Engineer: The surface this minibinder covers has two tryptophan-bearing patches, with charged residues nearby. It belongs to a Pseudomonadota protein of the adenylate kinase and related kinases family.

The target is: MADQPPLPEAKKRRYLVVGTSGAGKSTFAQALAAKLGARYIELDAFYWGESWQAVPHSQFESAVREASHGPCWVADGNYSAVRELLWSRATDVIWLNYGRATVFSRVFWRTVSRGLLRTRLSHGNRESLRMAFLSRDSILLWAYTTFEKNRHKFSQLREDPHYAHLQWHEFRQPRQARAFLLAVDEQDR

The starting binder is: MELPGISLEEYERRYESSKRHFRKQLKKFGFEPWIAAGLANTLSPGEQKEFVDWLARRREARRRQ

The two are predicted to dock like this:
């Protein structure tokens, strides 16, 4: 049943969801797309082939061009290969810019809970966790360096006049992202 | 998923392949299998590759210094 020919302004929004590793971009993007009835575009689904081989650029670009053709969508990911195409068509950027403690705790607890399902080891587990999370080759150090690199990159993109048409929504805490999703439902609270 | 060129089933297969490859790579860097499995189930394919590449660069830098 068609109730009106033109889309409402809220349905003319094309969102880019970006952020640091472990910020929950996919969960947020899928939830937003569902609430908007929008197409969900997961860039990882088009970019990576088997064993981390990137698909041919023309194949990746073509898929993204077709997927982003409509008036309302939510894209998850940030690949420079399609940035000009995707960012020129977008209307909004949602930047999940959570603090390091929040991101680290998410990565830590998911790693432990999903890794320990098989066995529980004694004191060897503490040293293994120390190496994985606290050494100079640790996931924590990588997350920290990636965190700063991503903050710098998105700060620069936010100030880039080429993308001045984008409306930025920066969330520094997960509760801000949740509040945004609730507001999309237009709930009276 | 409305995107042309890849089914949800093929995406899931590529994700599992990525996790298996990631675990093999982390073993080379001294990660215990259960930790590697936990990280594989936490990171996306792009993040998995980025972490392994970062580890490789750090190992190479130490060898050349």
């Amino acid at each position: 049943m068609a109730d009106q020919p033109p889309l409402p302004e809220a349905k003319k929004r094309r969102y880019l969801v970006v952020g640091t590793s472990g910020a929950g971009k996919s969960t947020f993007a899928q939830a937003l797309a569902a609430k908007l009835g929008a197409r969900y575009i997961e860039l990882d689904a088009f970019y990576w082939g088997e064993s981390w081989q990137a698909v041919p650029h023309s194949q990746f670009e073509s898929a993204v061009r077709e997927a982003s053709h409509g008036p309302c969508w939510v894209a998850d990911g940030n690949y420079s290969a399609v940035r000009e195409l995707l960012w020129s068509r977008a209307t909004d950027v949602i930047w999940l810019n959570y603090g390091r403690a929040t991101v680290f705790s998410r990565v830590f607890w998911r790693t432990v809970s999903r890794g320990l399902l098989r066995t529980r080891l004694s004191h060897g587990n503490r040293e293994s966790l120390r190496m994985a999370f606290l050494s100079r080759d640790s996931i924590l150090l990588w997350a920290y360096t990636t965190f700063e690199k991503n903050r710098h990159k998105f700060s620069q993109l936010r100030e880039d006049p080429h993308y001045a048409h984008l409306q930025w929504h920066e969330f520094r805490q997960p509760r801000q992202a949740r509040a945004f999703l609730l507001a999309v439902d237009e709930q009276d609270r | 998923m409305e995107l042309p060129g890849i089914s949800l089933e093929e995406y899931e297969r590529r994700y599992e392949s990525s996790k298996r490859h990631f675990r093999k790579q982390l073993k080379k860097f001294g990660f215990e299998p259960w930790i590697a499995a936990g990280l594989a189930n936490t990171l996306s394919p792009g993040e998995q590759k980025e972490f392994v590449d970062w580890l490789a660069r750090r190992r190479e830098a130490r060898r050349r210094q």

Analyst: The binder's first and third helices meet the patch around target Trp48 and Trp52, while its second and third cover the region around target Ile139 and Trp142. All structures and binding effects here are computed, not measured. Each trial is compared with the baseline, the best design so far.

Engineer: What is the expected affinity change for the variant with T42Y, G46V and E50I?

Analyst: A decrease. Originally, binder Thr42 contacts target Arg110 and Thr111, binder Gly46 grazes target Asp44 and Trp48, and binder Glu50 meets target Trp142. The variant cannot be placed reliably, so its contacts offer no explanation.

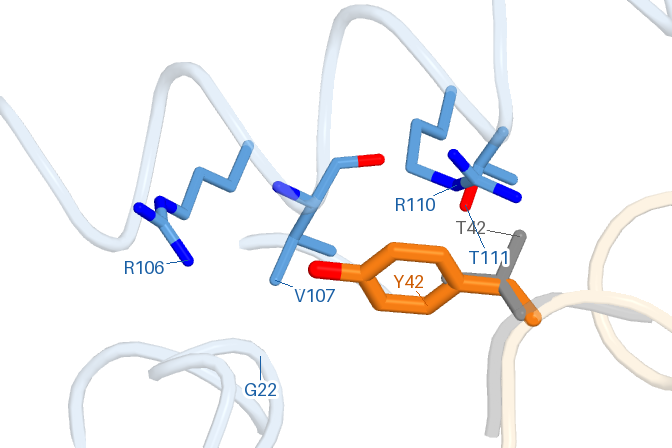
T42Y is shown with the old side chain gray, the new one orange, and target residues including Arg110 and Thr111 blue. Here and below, any dashes link polar atoms that lie close in one sampled model; the discussion ignores those that don't recur across predictions.

Engineer: Can W54F be regarded as beneficial for engaging the target?

Analyst: No, it is predicted to be inconsequential. The smaller ring keeps tryptophan's contacts with target Asp137, Leu141 and Trp142. The baseline stays.

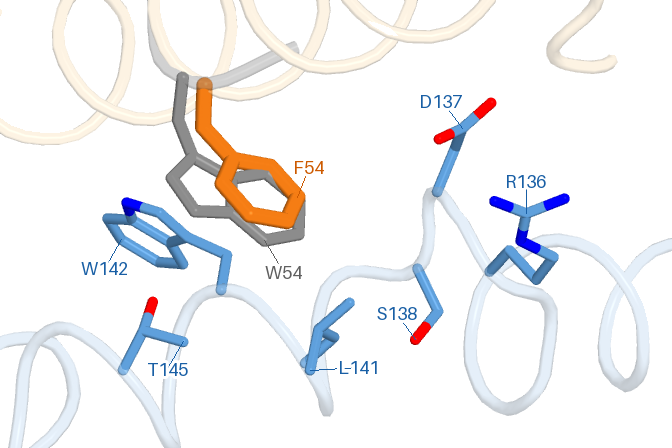
W54F is shown with target Asp137, Leu141 and Trp142.

Engineer: Do Q25M and E47K strengthen or weaken the complex?

Analyst: Neither, in the prediction, so they are dropped. Binder Met25 rests more fully against target Trp52, but Lys47 loses glutamate's hydrogen bond to the target Gly22 backbone and only grazes target Ser21 and Trp142. The binder also shifts position.

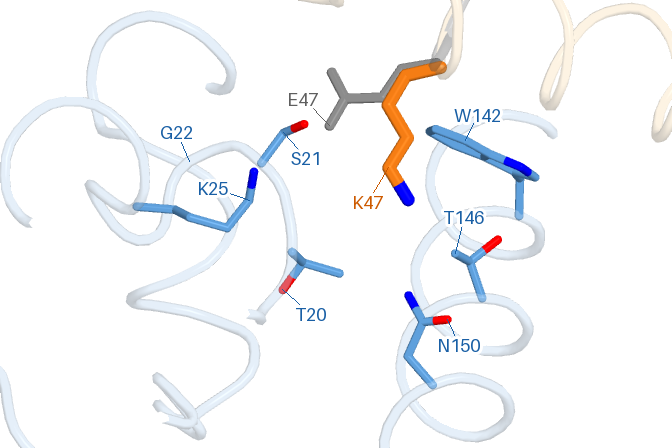
E47K is shown with target Ser21, Gly22 and Trp142.

Engineer: How would you describe the impact of T42E on binding?

Analyst: Positive, by prediction, and it enters the baseline. Threonine's hydrogen bond to the target Thr111 backbone gives way to a salt bridge with target Arg110 and packing against target Val107. Pairing a longer, negative side chain with that arginine probably explains the gain.

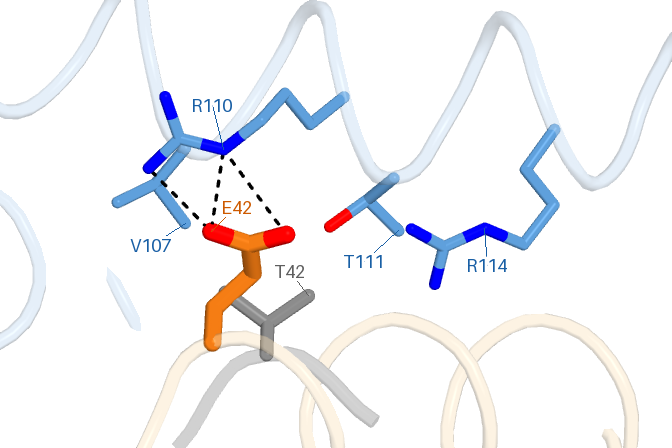
T42E is shown with target Val107, Arg110 and Thr111.

Engineer: Good or bad for binding: P45A?

Analyst: Neither, as modelled, so proline stays. Alanine keeps the contact with target Trp48 and gives up the one with target Asp44, apparently at little cost.

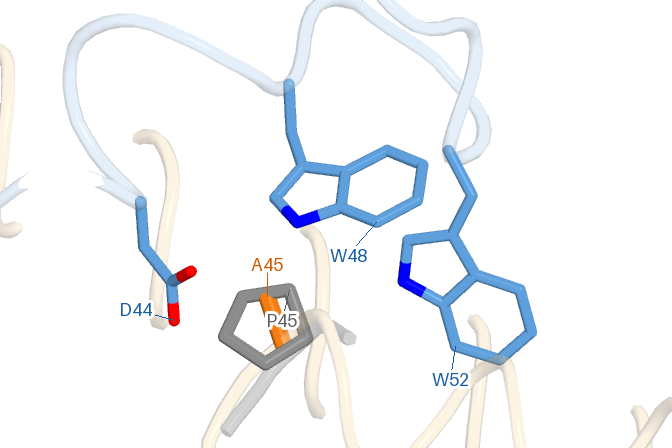
P45A is shown with target Asp44 and Trp48.

Engineer: Suppose L3I, P45D and F51H are introduced. What happens to binding?

Analyst: It is expected to weaken. Binder Ile3 gains contact with target Phe46, and the Asp45 backbone hydrogen-bonds to target Asp44, but His51 loses phenylalanine's contact with target Ser138. A more polar ring beside target Ile139 and Trp142 may hurt, though no substitution is isolated.

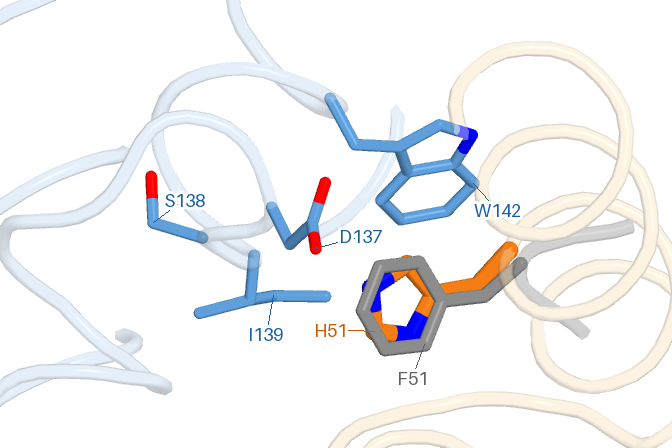
F51H is shown with target Ser138, Ile139 and Trp142.

Engineer: What affinity change is expected for W54I?

Analyst: None to speak of, and it is not kept. Isoleucine still meets target Leu141 and Trp142, trading Asp137 for Thr145. Nonpolar bulk without a ring seems sufficient in this baseline.

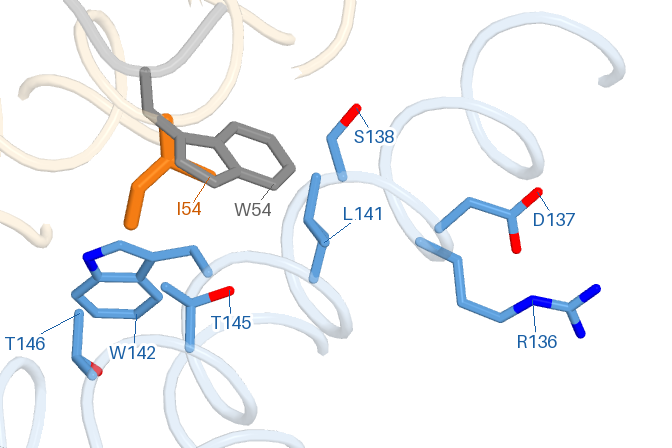
W54I is shown with target Leu141, Trp142 and Thr145.

Engineer: Can L39Y with S44D be regarded as beneficial?

Analyst: No, the pair is computed to be inconsequential and is set aside. Binder Tyr39 keeps leucine's contacts with target Phe133 and Ile139 and adds hydrogen bonds to the target backbone. Binder position 44, however, loses its backbone bond to target Ser21 and brings negative charge near target Asp44. The effects may cancel.

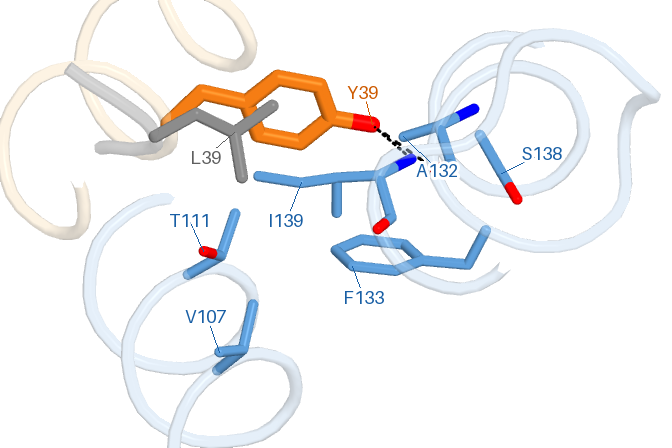
L39Y is shown with target Ala132, Phe133 and Ile139.

Engineer: Do P4Y, S18N and P45A strengthen or weaken the complex?

Analyst: They are predicted to strengthen it greatly, and all join the baseline. Binder Tyr4 retains proline's contacts, adding target Glu66 and a hydrogen bond to target Arg39. Where binder Ser18 bonds only to target Trp52, asparagine's amide, both donor and acceptor, reaches the backbone of target Gly49, Ser51 and Trp52. Since P45A alone is neutral, the gain probably comes from one or both of the others.

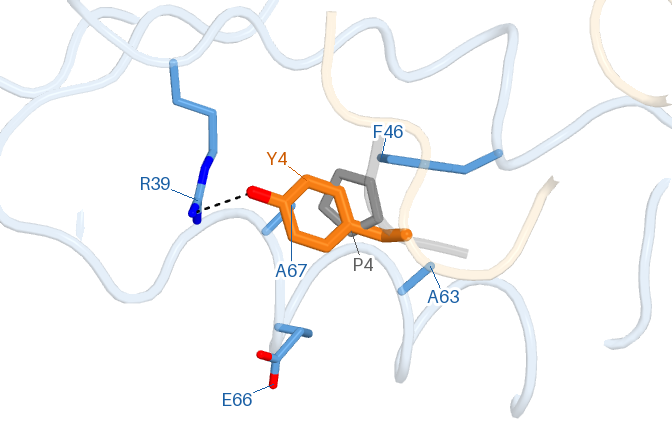
P4Y is shown with target Arg39, Phe46, Glu66 and Ala67.

Engineer: How would you describe the impact of F29R, E32M and K49H?

Analyst: Negative, according to the prediction. Binder position 29 still only brushes target Met131, Met32 adds a backbone bond to target Ser128, and His49 stays against target Trp48 and Trp52. Elsewhere, binder Asn18 loses its bonds to target Ser51 and Trp52, a possible indirect cost.

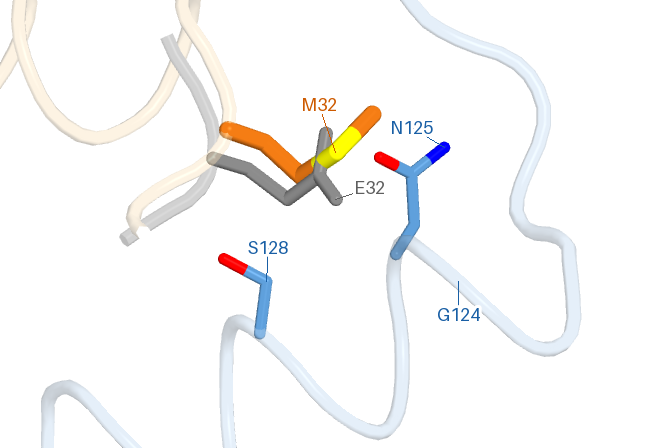
E32M is shown with target Asn125 and Ser128.

Engineer: Good or bad for binding: F51T?

Analyst: Bad, as computed. Threonine gains a hydrogen bond to target Trp142 but no longer reaches target Ser138 or Ile139. Together with the histidine variant, this suggests that the site prefers a large nonpolar side chain.

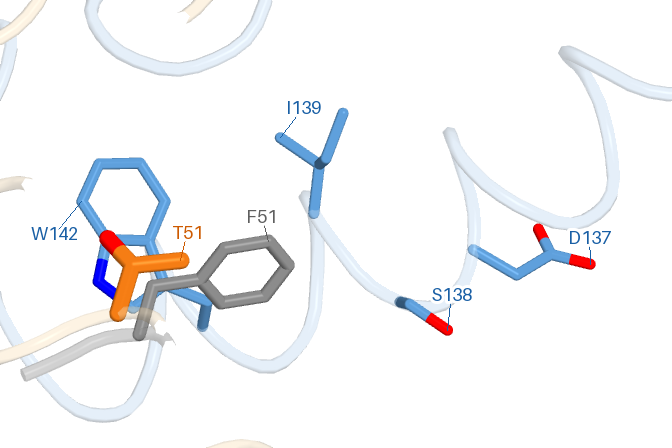
F51T is shown with target Ser138, Ile139 and Trp142.

Engineer: Suppose K49W is introduced. What happens?

Analyst: Predicted binding weakens. Both side chains lie against target Trp48 and Trp52. Binder Ile6 loses touch with target Phe46, but the contacts do not clearly explain the decline.

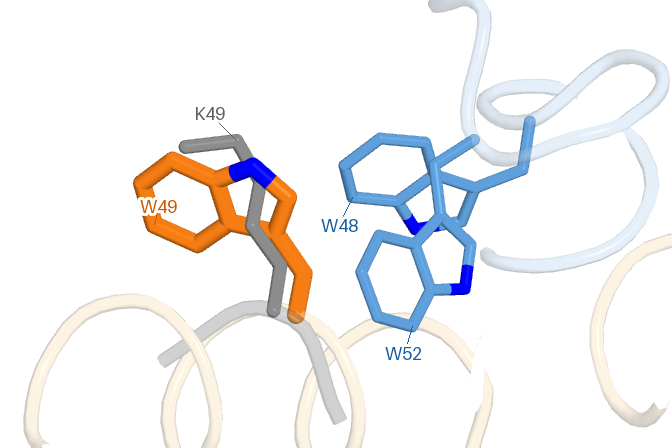
K49W is shown with target Trp48 and Trp52.

Engineer: What is the expected affinity change with H21Y and A45P?

Analyst: Hardly any, so the baseline holds. Binder Tyr21 meets target Ser51 and Trp52 as histidine does, and proline regains its contact with target Asp44.

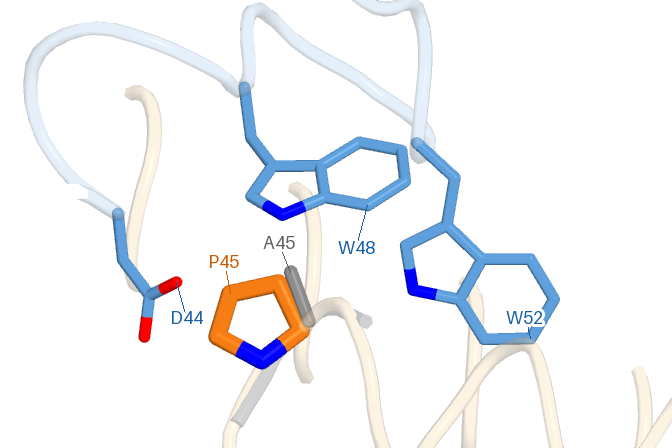
A45P is shown with target Asp44 and Trp48.

Engineer: Can Y15K with F22M be regarded as beneficial?

Analyst: Yes, the pair is predicted to be beneficial and is carried forward. Binder position 15 has no lasting target contact either way, and Met22 replaces phenylalanine against target Trp52. Flexible methionine might fit better, and the binder's N-terminus gains contacts with target Gln30 and Tyr40, but the cause remains uncertain.

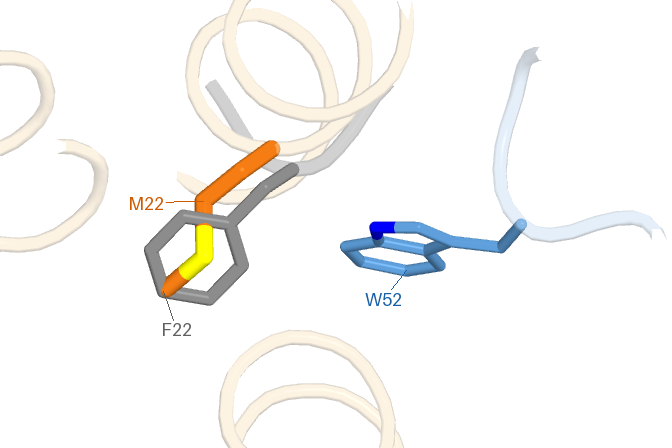
F22M is shown with target Trp52.

Engineer: Do H21Y and W54F strengthen or weaken the complex?

Analyst: They weaken the modelled complex. Both positions keep their target partners, so the contacts leave this unexplained. Each substitution appears in an earlier neutral trial, which suggests that tolerance depends on the surrounding sequence.

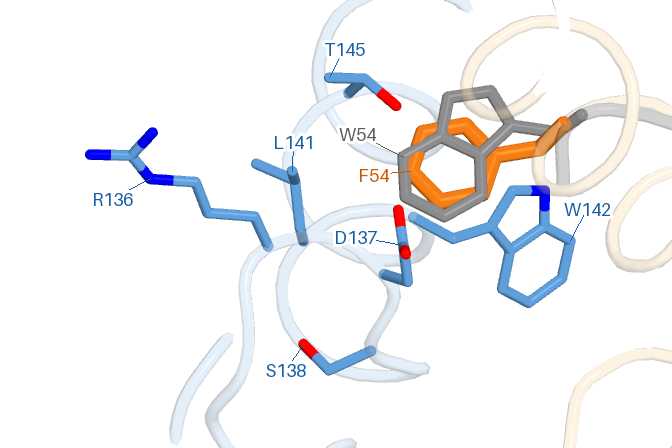
W54F is shown with target Asp137, Leu141 and Trp142.

Engineer: How would you describe the impact of H21Y, W54F and R59E together?

Analyst: Negative, in the prediction. Binder Tyr21 keeps its partners, Phe54 loses contact with target Asp137, and position 59 has no stable contact before or after. The first two already do worse without R59E, so the charge reversal cannot be singled out.

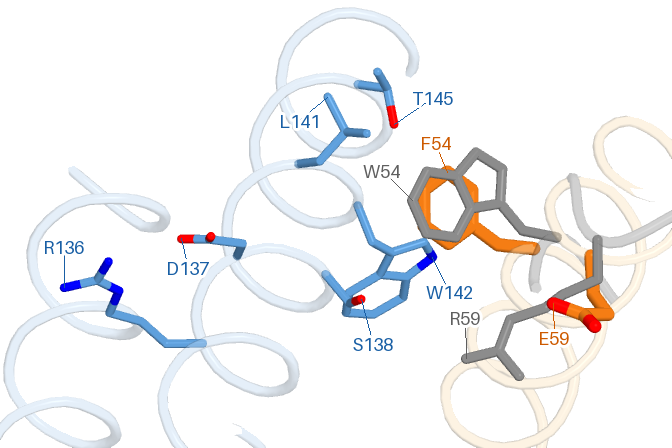
W54F and R59E are shown with target Arg136, Asp137, Leu141 and Trp142.

Engineer: Good or bad for binding: H21Y, M22S and E50G?

Analyst: Bad, with a large predicted loss. Binder Tyr21 and Ser22 still touch target Trp52, and binder position 50 remains marginal to target Trp142. Serine offers less nonpolar surface and glycine may destabilize the third helix, but both explanations are inferences. Binder Arg13 also loses its salt bridge with target Glu50.

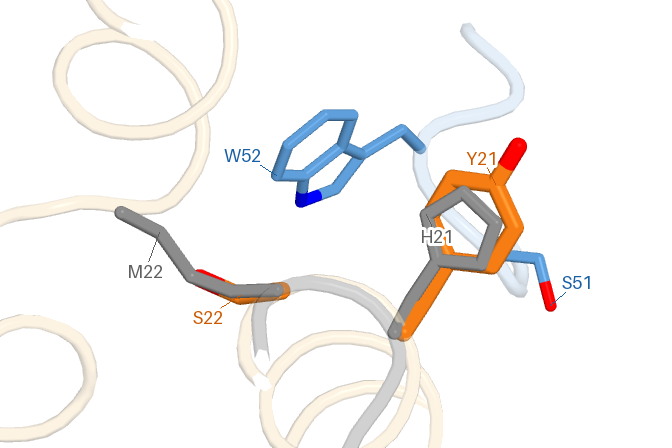
H21Y and M22S are shown with target Ser51 and Trp52.

Engineer: Which design comes out best overall?

Analyst: The one carrying P4Y, Y15K, S18N, F22M, T42E and P45A. It is predicted to bind far better than the start, with a confidently modelled interface.

Its sequence is: MELYGISLEEYERRKESNKRHMRKQLKKFGFEPWIAAGLANELSAGEQKEFVDWLARRREARRRQ

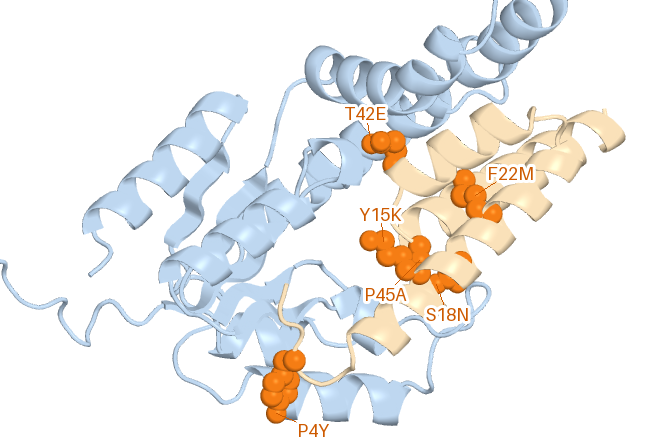
The final complex shows the target in pale blue and the binder in pale orange, with side chains that differ from the start as orange spheres.

Engineer: What does this target want from a binder?

Analyst: The predictions favor glutamate at binder position 42, facing target Arg110, and phenylalanine at 51, against target Ile139 and Trp142. Single substitutions support both. Grouped substitutions favor binder Tyr4 beside target Arg39, Asn18 bonding to the backbone of the target's Trp52 loop, and Met22 against that tryptophan. The best design also retains nonpolar binder Trp34, Ile35 and Leu39 along the second helix, and salt bridges from binder Arg58 and Arg62 to target Asp137.

Binder position 45 accepts alanine or proline. Position 54 tolerates other nonpolar residues in early baselines, though tryptophan looks safest. The predictions disfavor small or polar residues at 51, tryptophan in place of Lys49, and H21Y combined with W54F or, especially, with M22S and E50G.